# Editing an antibody against a YopX domain protein

The surface covered by this antibody Fv consisted of β-strands and adjoining loops on a YopX protein domain-containing protein. It presented aromatic and aliphatic side chains among acidic and basic ones.

Target sequence: MREIEYRVWDKIEGEMYIVEEINFTFKTATVIKRKNERALRVYFHTREVKLMQYIGSKDRNDVKIYEDDIIRHHSNKDKTDYIIKWHDASFGFIARPIKEKPGRPHLNQATMLSYEVVGNIYKNPELLRGE

Starting antibody: VH: EVQLVESGGGLVQPGGSLRLSCAASGFTSDNVILTWVRQAPGKGLEWVSYIIPDDPLTYYADSVKGRFTISRDNSKNTLYLQMNSLRAEDTAVYYCARSFLSPRSENKIVWGQGTLVTVSS VL: DIQMTQSPSSLSASVGDRVTITCQASQDIRQFLNWYQQKPGKAPKLLIYDADSLKTGVPSRFSGSGSGTDFTFTISSLQPEDIATYYCQQFYKLPVTFGQGTKVEIK

Co-folded model of the target and the binder:
């Protein structure tokens, strides 16, 4: 059975939250910073609060991979990092290379054992400038 | 200064119509939930309607569904409540408010001063 | 919709008395509850948010406690300016709903 999880970036507070509950009709969520901490109720359909989906796969370090994560091959053989994005044409998540290059890794569990999450576009904007 | 100012209240006969306005200042209303709440004379507070800004989803109390319409004009930073087929039980002070979830550093709970609607023959 | 029930409907107390108002939710709302003060002819004013957090600028004699279904609002030492009607309000689920109010008067 596919595990369904989300996280929320709150740009106003500068915090990443774990999602406990979602109301899609009113675009509200109950979020927590850490397990057993006080929860918040937030509106997630704005430029200031971004909802991100768990893609259903983990990296080599058993870290869950979410939408807008930045991943890297563990040996850096590709000479680029990738951003996890929803791709409308394929109806799924893809690993978009930050540097233009042919090809990209498939987002399946076997392939992701060669990759690691190195950050995300909100907490690690420096990774988007490359090198 | 953050403010909400209601207007458009007055006396109307049963079956009549009225449009309330809520002018917002000191913030842009396009990134928050806005609501109408009413209070009948001598009674408690009752929510009436919500509007969600970026994806104009509207929600209504059962007592007003089909008769009231909430809307927003972002260019004027103004919230509206169109009230049709008014009944005596709609007599109340109508407040607009920023609807509340957990307060955040810049998103304070704000109420307008209210506007009185009286539905009477 | 989540129903909020306040007790008592009204009370009368002397200046300096401790005043306690309770609010009960029809289902578990965790800590997602606010307390408002409303004076005649005025809009409601937020005093306590998230059950127990005092809004900036509100006197420390006001406090709140509770979670789940049972909540308490307290004025530790009633002052003449505290004459008002007090409301609890849940925001766990839309639509937000209010208690029926508690009218506080001075003897």
């Amino acid at each position: 059975m596919r595990e369904i999880e989300y996280r929320v970036w709150d740009k106003i507070e500068g915090e990443m939250y774990i999602v406990e509950e979602i109301n899609f009709t009113f675009k509200t969520a109950t979020v927590i910073k850490r397990k057993n901490e006080r929860a918040l109720r937030v509106y997630f359909h704005t430029r200031e609060v971004k909802l991100m989906q768990y893609i259903g796969s983990k990296d080599r370090n058993d870290v869950k991979i979410y939408e807008d994560d930045i991943i890297r091959h563990h040996s850096n053989k590709d000479k680029t990092d990738y951003i996890i994005k929803w791709h409308d044409a394929s109806f799924g998540f893809i690993a978009r290379p930050i540097k233009e290059k042919p090809g990209r890794p498939h987002l399946n569990q076997a392939t992701m054992l060669s990759y690691e999450v190195v950050g995300n576009i909100y907490k690690n904007p420096e990774l988007l400038r490359g090198e | 200064e953050v403010q909400l100012v209601e207007s458009g209240g007055g006396l109307v006969q049963p079956g009549g119509s009225l449009r309330l306005s809520c002018a917002a200042s000191g913030f842009t209303s396009d990134n928050v939930i806005l609501t109408w709440v009413r209070q009948a004379p001598g009674k408690g507070l009752e929510w009436v309607s919500y509007i969600i800004p970026d994806d104009p989803l509207t929600y209504y109390a059962d007592s007003v569904k089909g008769r009231f319409t909430i809307s927003r004009d972002n260019s004027k930073n103004t919230l509206y409540l169109q009230m049709n087929s008014l009944r005596a039980e709609d007599t109340a002070v109508y407040y607009c408010a920023r609807s509340f979830l957990s307060p955040r550093s810049e998103n304070k709970i704000v109420w307008g001063q209210g506007t009185l609607v009286t539905v009477s023959s | 919709d989540i129903q909020m029930t306040q007790s008592p409907s009204s009370l009368s107390a002397s200046v300096g008395d401790r005043v306690t108002i309770t609010c009960q939710a029809s289902q578990d709302i965790r800590q997602f509850l606010n307390w408002y003060q409303q004076k005649p002819g005025k809009a409601p004013k937020l005093l306590i948010y998230d059950a127990d957090s005092l809004k900036t600028g509100v006197p420390s004699r006001f406090s709140g406690s509770g979670s789940g279904t049972d909540f308490t609002f307290t004025i530790s030492s009633l002052q003449p300016e505290d004459i008002a009607t007090y409301y609890c309000q849940q925001f766990y689920k839309l639509p937000v709903t209010f208690g029926q109010g508690t009218k506080v008067e001075i003897k």

All structures, and all judgments of whether binding rose, fell or held steady, were computed rather than measured. Heavy-chain residues carry the prefix H:, light-chain residues L:, and target residues none. Numbering is sequential along each chain, not an antibody scheme. Each mutant was made from and compared with the parent sequence, meaning the best design up to that point.

## L:F32->S + L:D50->N

L:F32 in CDR-L1 lay against T30, A39, L40 and R41, while L:D50 in CDR-L2 grazed R38. In the prediction, L:F32->S + L:D50->N appeared highly detrimental to binding and was dropped. The mutant could not be placed reliably on the target. Losing a broad aromatic contact seemed the likelier cause, although a negative charge near R38 disappeared too.

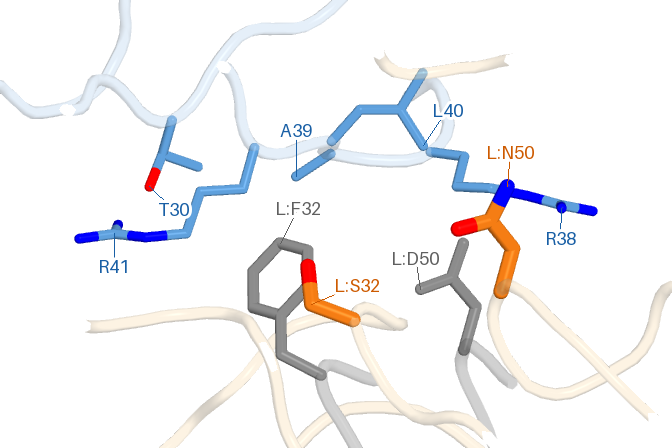
L:F32->S + L:D50->N beside T30 and R38 to R41, with old side chains gray, new ones orange and target residues blue. In every panel, a dashed line is a polar contact in that particular model; the text goes by what most predictions agree on, which may be fewer bonds.

## H:L57->R + H:R104->Y

H:L57 in CDR-H2 touched T25, and H:R104 in CDR-H3 formed a salt bridge with D10. H:L57->R + H:R104->Y was likely a setback, so the parent sequence stood. No dependable complex emerged. Tyrosine could not have kept the salt bridge, and arginine put a charge at a packing position, so either edit may have contributed.

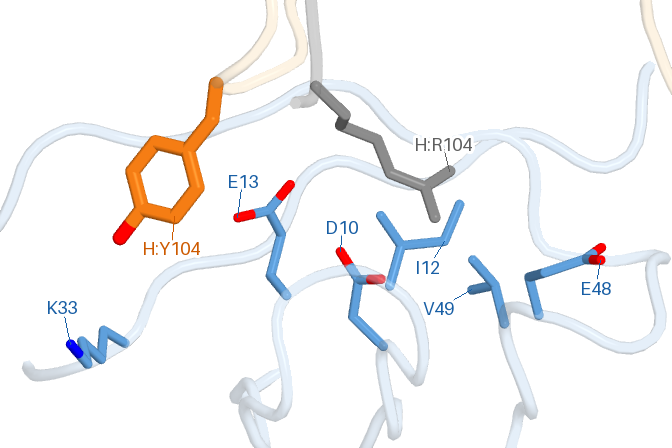
H:R104->Y laid onto the parent's pose, near D10, I12 and E13.

## H:L101->I + L:F32->E

H:L101 in CDR-H3 rested on T28, R41, V42 and Y43, adjoining the patch under L:F32. The H:L101->I + L:F32->E variant showed greatly reduced predicted binding and was discarded. Its position on the target was uncertain. A second polar replacement of L:F32 suggested that the ring mattered, though isoleucine's branching near the backbone might also have hurt.

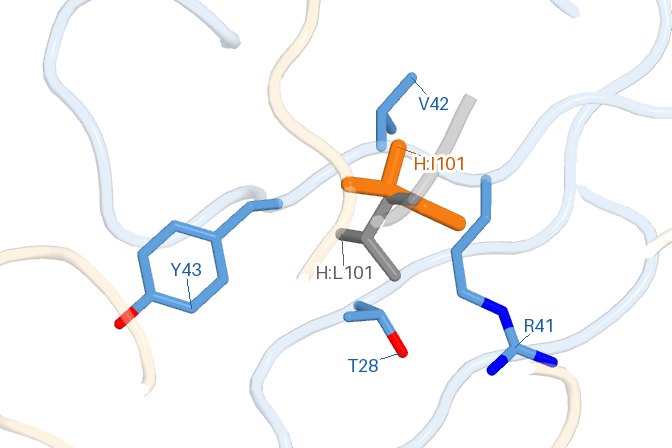
H:L101->I beside T28, R41, V42 and Y43.

## H:N107->L + L:L94->R

H:N107 in CDR-H3 had no consistent partner, whereas L:L94 in CDR-L3 leaned on F26. As for H:N107->L + L:L94->R, the antibody ended up binding worse in the model, and neither edit was kept. No trustworthy arrangement was found. Arginine may have suited F26 less well than nonpolar leucine did, but an effect on CDR-H3 shape remained possible.

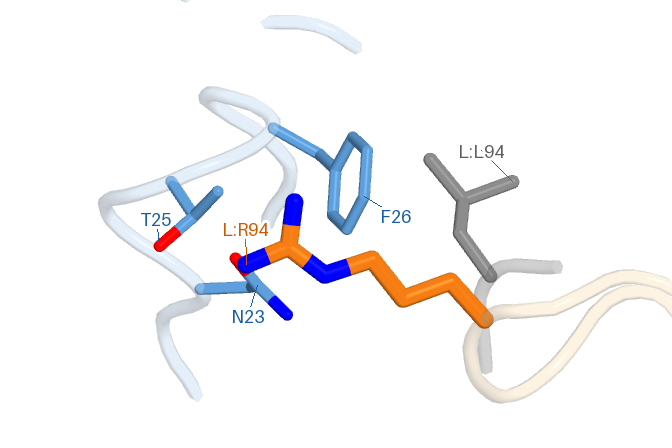
L:L94->R laid onto the parent's pose, near N23, T25 and F26.

## H:P53->G + H:L101->G

H:P53 in CDR-H2 touched Y43, as did H:L101, which also covered T28, R41 and V42. When binding was computed for H:P53->G + H:L101->G, the result was a gain, and this mutant became the parent sequence.

H:G53 only brushed H45 and T46, but the backbone of H:G101 hydrogen-bonded to E48 and to the backbone of Y43. H:D55 and H:L57 reached H45, and H:S102 met I12, while H:S105 lost its bond to E13. Glycine's flexibility plausibly let the loops resettle, trading side-chain packing for backbone pairing.

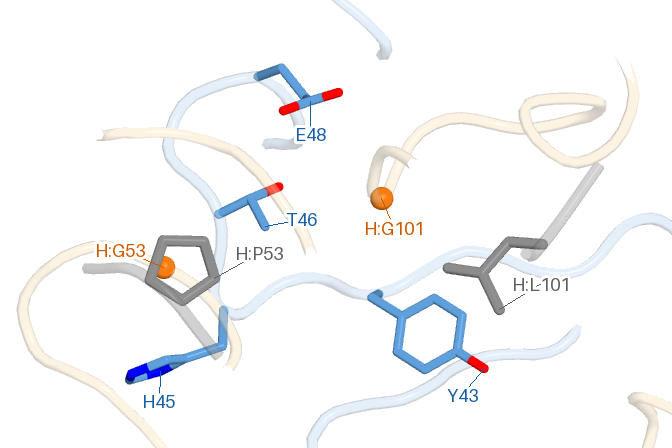
H:P53->G + H:L101->G near Y43, H45, T46 and E48, with the old binder laid onto the new pose.

## H:P103->V + L:Y92->K

H:P103 in CDR-H3 sat against D10, Y17, L40 and V42. L:Y92 in CDR-L3 hydrogen-bonded to E21 and, through its backbone, to R41. H:P103->V + L:Y92->K appeared beneficial to predicted binding, and both edits were carried forward.

H:V103 retained Y17, L40 and V42, added E13, and made a backbone hydrogen bond to D10, probably using the amide hydrogen that proline lacks. L:K92 formed a salt bridge with E21 and kept the backbone bond, despite lying near the positive charge of R41. Either new interaction could have explained the gain.

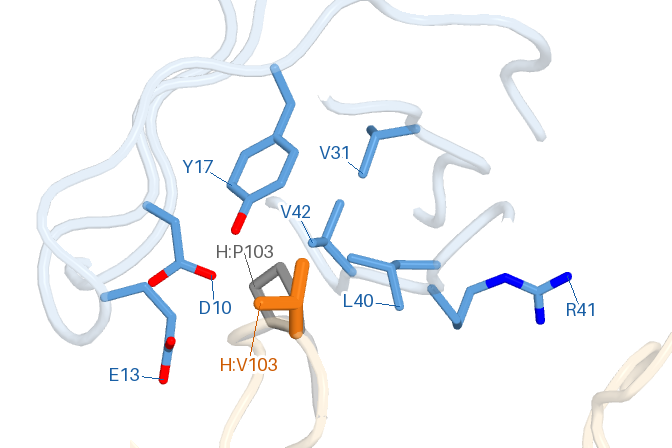
H:P103->V among D10, E13, Y17, L40 and V42.

## H:I33->L + H:S102->G

H:I33 in CDR-H1 pressed against Y43, and H:S102 in CDR-H3 against I12. H:I33->L + H:S102->G was likely a step backward and was set aside. Both new residues made only glancing contacts, H:Y59 lost a hydrogen bond to T25, and H:D30 came close to the similarly charged E48. Looser packing and charge repulsion were both plausible costs.

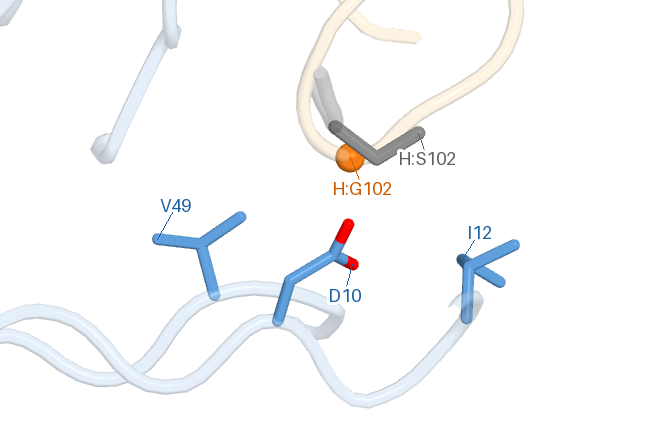
H:S102->G beside D10, I12 and V49.

## H:I52->V + H:L57->F

In CDR-H2, H:I52 contacted Y43, and H:L57 now lay on K27 and H45. The H:I52->V + H:L57->F variant showed essentially unchanged predicted binding, so the parent sequence stayed. H:V52 touched H45 instead of Y43, and H:F57 added F26, while the bond from H:Y59 to T25 disappeared. The added packing may simply have offset the losses.

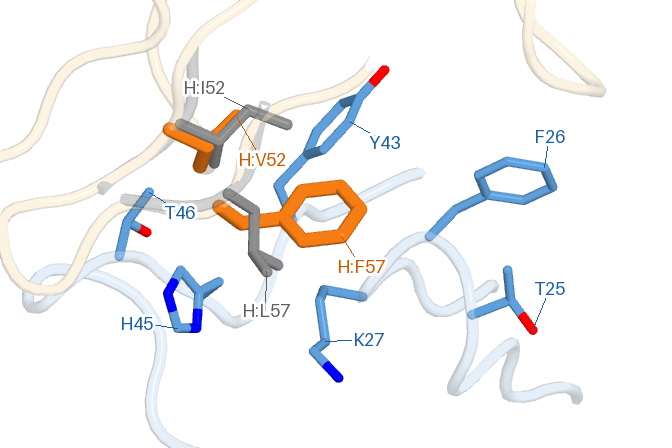
H:I52->V + H:L57->F near F26, K27, Y43 and H45.

## H:Y59->N + H:F100->G

H:Y59 in CDR-H2 rested on F26 and hydrogen-bonded to the T25 backbone, while H:F100 in CDR-H3 skimmed E48. With H:Y59->N + H:F100->G, the antibody ended up with weaker modelled binding, and the pair was rejected.

H:N59 scarcely reached F26, H:L57 came away from K27 and H45, and H:G100 remained marginal. Asparagine was probably too short to do tyrosine's two jobs, although the glycine could also have altered CDR-H3, which gained hydrogen bonds to D10 and E48.

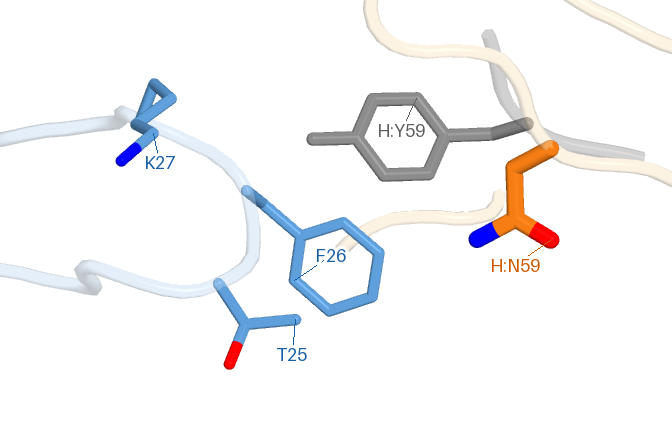
H:Y59->N beside T25, F26 and K27.

## H:N31->Y + L:S53->N

H:N31 in CDR-H1 touched R47 and E48, and L:S53 in CDR-L2 lay just within reach of R38. Binding was computed for H:N31->Y + L:S53->N, and the result was near parity with the parent sequence, which was retained. H:Y31 lay against R47 and hydrogen-bonded to it, but H:D30 lost its salt bridge there, suggesting an even exchange. L:N53 stayed peripheral.

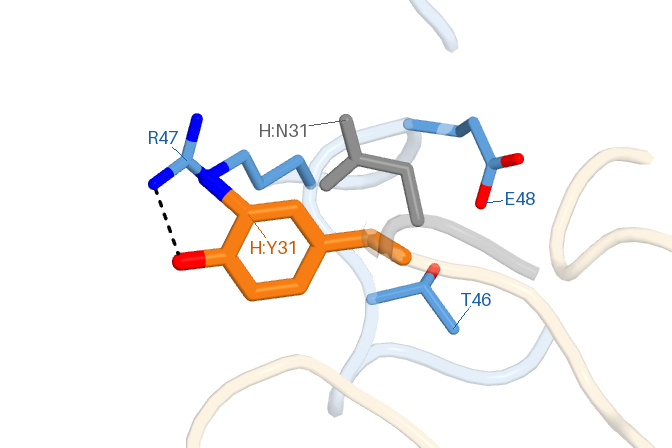
H:N31->Y beside T46, R47 and E48.

## H:G101->L + H:S102->N

H:G101 paired with the Y43 backbone, and its neighbor H:S102 touched I12. H:G101->L + H:S102->N appeared favorable for computed binding and gave the new parent sequence.

The restored leucine kept the backbone bond and packed against Y43 and T46, a different setting from its original one. H:N102 contacted D10 as well as I12. H:D30 gained hydrogen bonds to T46 and the R47 backbone, although other contacts lapsed, including a salt bridge from H:R104 to E13. Leucine had thus been removed in one improved mutant and restored in another. Its value may have depended on how the loops sat, or the accompanying edits may have supplied the gains.

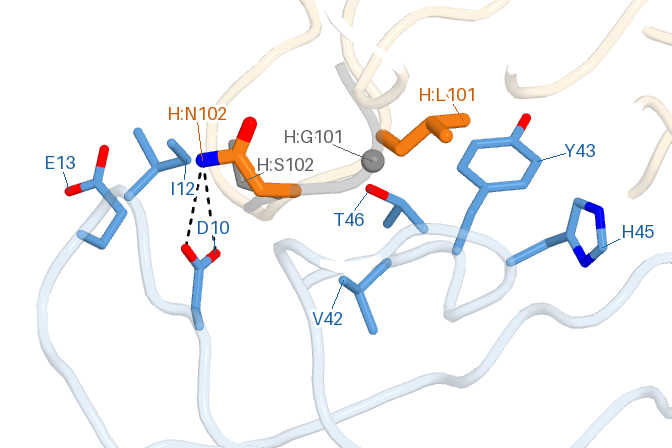
H:G101->L + H:S102->N near D10, I12, Y43 and T46.

## H:P56->T + L:S53->D

H:P56 in CDR-H2 grazed H45, and L:S53 now had no stable contact. H:P56->T + L:S53->D was likely a major setback and was not adopted. L:D53 gained a salt bridge with R38, but H:T56 found no partner, and H:D30 lost its bonds to T46 and the R47 backbone. Proline may have supported the heavy-chain loop geometry, or the new bridge may have tilted the antibody. The local contacts alone did not explain the loss.

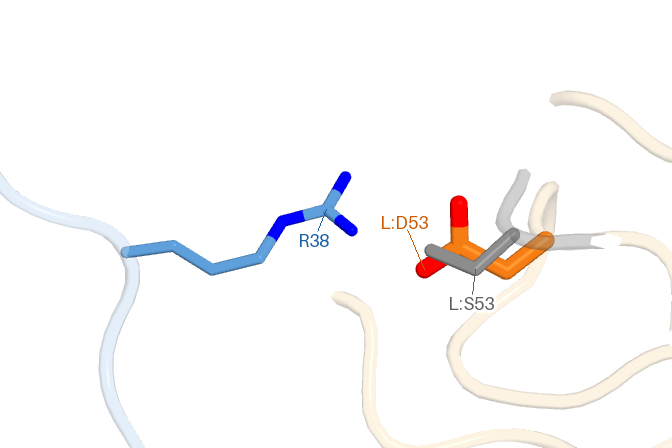
L:S53->D beside R38.

## H:Y59->E + L:L94->V

H:Y59 and L:L94 shared F26, with the former also bonding to T25 and the latter touching Y43. The H:Y59->E + L:L94->V variant showed sharply reduced predicted binding and was abandoned. No reliable binding geometry was obtained. Replacing a ring with a charge while shortening the leucine probably left F26 poorly covered.

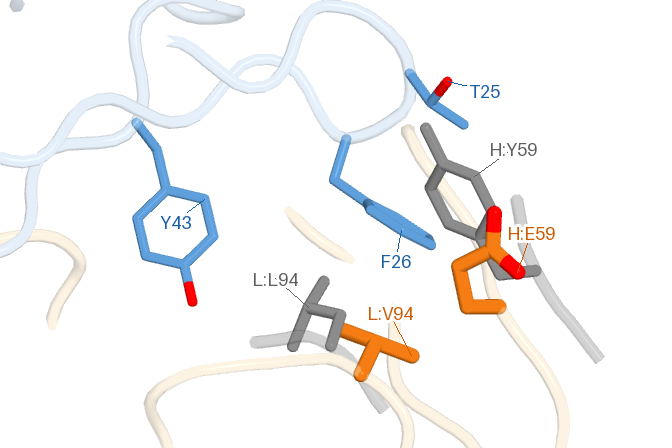
H:Y59->E + L:L94->V near T25, F26 and Y43.

## H:V103->D + L:F32->Y

H:V103 bonded to D10 and nestled among E13, Y17, L40 and V42, while L:F32 covered T30 and A39 to R41. As for H:V103->D + L:F32->Y, the antibody ended up binding far worse in the prediction, leaving the parent sequence in place.

The antibody shifted, with H:D103 bonding to the R41 backbone, L:Y32 keeping only faint contacts and H:D30 leaving T46. Aspartate probably suited a partly nonpolar site flanked by acids poorly, though tyrosine's added hydroxyl could also have disturbed the fit.

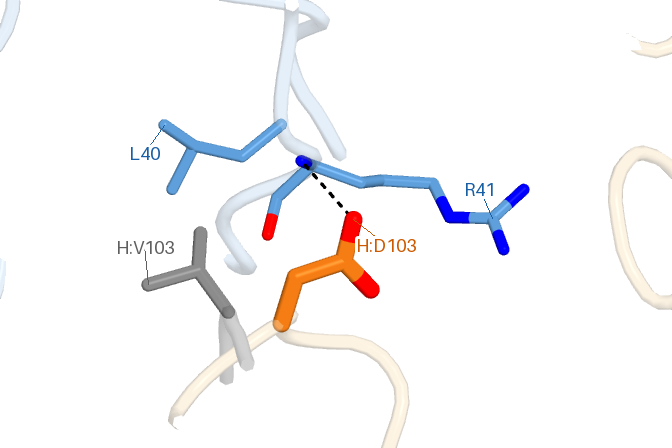
H:V103->D beside L40 and R41, with the old binder laid onto the new pose.

## H:N31->S + L:L94->V

H:N31 lay against E48, and L:L94 spanned F26 and Y43. When binding was modelled for H:N31->S + L:L94->V, the result was a large loss, and the parent sequence was kept. L:V94 reached only F26, and H:S31 made little contact. H:I33 also left Y43, and H:D30 lost its bond to the R47 backbone. Since both mutants containing L:V94 fared badly, leucine's reach seemed important, although neither isolated it.

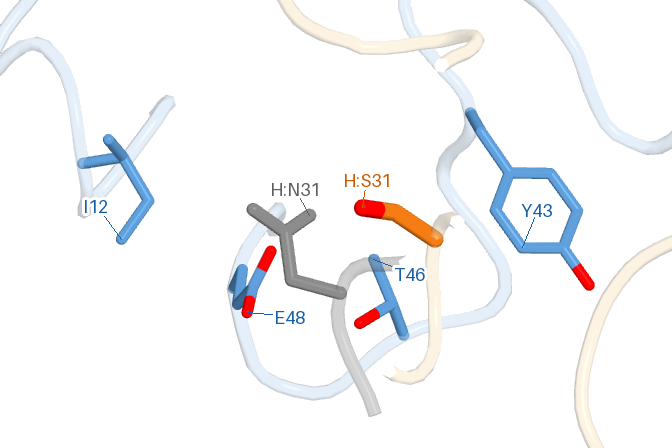
H:N31->S near I12, Y43, T46 and E48.

## H:I33->V + L:K92->Y

H:I33 rested on Y43, and L:K92 paired with the charge of E21. H:I33->V + L:K92->Y appeared strongly detrimental to predicted binding and was discarded. H:V33 still touched Y43, and L:Y92 hydrogen-bonded to E21 and R41, but the salt bridge was gone. H:D30 again lost its bonds to T46 and the R47 backbone. The missing charge pair, a displaced CDR-H1, or both could have been responsible.

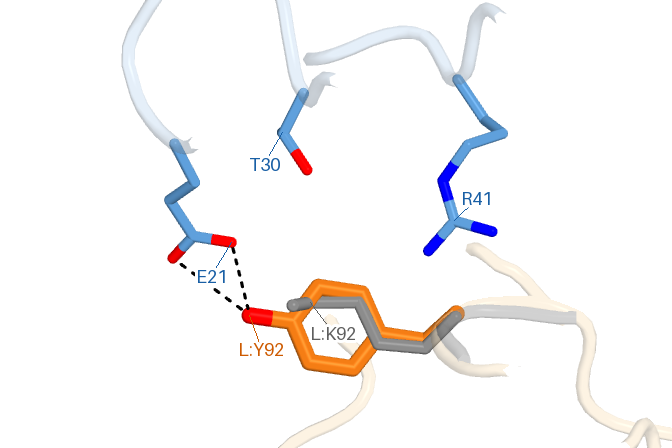
L:K92->Y beside E21, T30 and R41.

## H:D55->G + H:Y59->F

In CDR-H2, the H:D55 backbone bonded to H45, while H:Y59 engaged T25 and F26. H:D55->G + H:Y59->F was likely a severe setback and was not kept. H:F59 stayed on F26 but lacked the hydroxyl for T25, and H:G55 hardly met H45. H:D30 also lost hydrogen bonds to T46 and R47. These losses suggested that ring packing could not hold the heavy chain in position without the surrounding polar contacts.

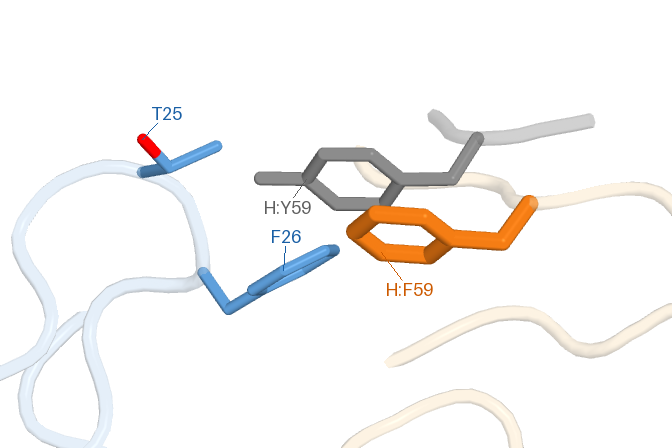
H:Y59->F beside T25 and F26.

## The resulting design

The best design overall came from H:G101->L + H:S102->N. It differed from the start by H:P53->G + H:S102->N + H:P103->V + L:Y92->K, since H:L101 had been restored. Its predicted binding was far better than that of the starting antibody, although confidence in the modelled interface was only moderate.

Final antibody: VH: EVQLVESGGGLVQPGGSLRLSCAASGFTSDNVILTWVRQAPGKGLEWVSYIIGDDPLTYYADSVKGRFTISRDNSKNTLYLQMNSLRAEDTAVYYCARSFLNVRSENKIVWGQGTLVTVSS VL: DIQMTQSPSSLSASVGDRVTITCQASQDIRQFLNWYQQKPGKAPKLLIYDADSLKTGVPSRFSGSGSGTDFTFTISSLQPEDIATYYCQQFKKLPVTFGQGTKVEIK

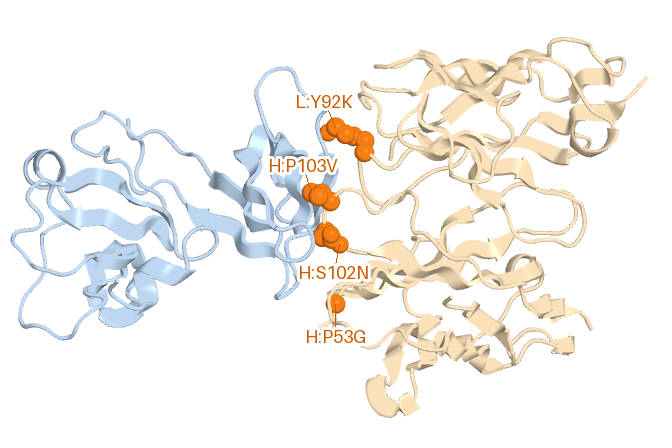
The final complex, with the target pale blue, the antibody pale orange and side chains that differ from the start as orange spheres.

## What the predictions favored

Because every mutant carried two edits, preferences at single positions remained inferences. The predictions favored nonpolar cover for two target patches: phenylalanine at L:32 over T30 and A39 to R41, and H:I33, H:Y59 and L:L94 around F26 and Y43. Tyrosine at H:59 supplied both a ring and a hydrogen bond to T25.

In CDR-H3, they favored backbone hydrogen bonds from H:101 to Y43 and from H:103 to D10. Glycine or leucine served at H:101 in designs carrying H:G53, with asparagine at H:102 and nonpolar valine at H:103 completing the best loop. Among polar contacts, they favored lysine at L:92 opposite E21, and H:D30 bonded to T46 and the R47 backbone. H:D30 was never edited, yet its contacts weakened in several large losses.

Some substitutions at H:31, H:52, H:57 and L:53 were tolerated without benefit. The changes to avoid were polar replacements of L:F32, an acid at H:103, a shorter or charged residue at L:94, replacement of H:Y59 or H:I33, and possibly disturbance of H:D55 and H:P56.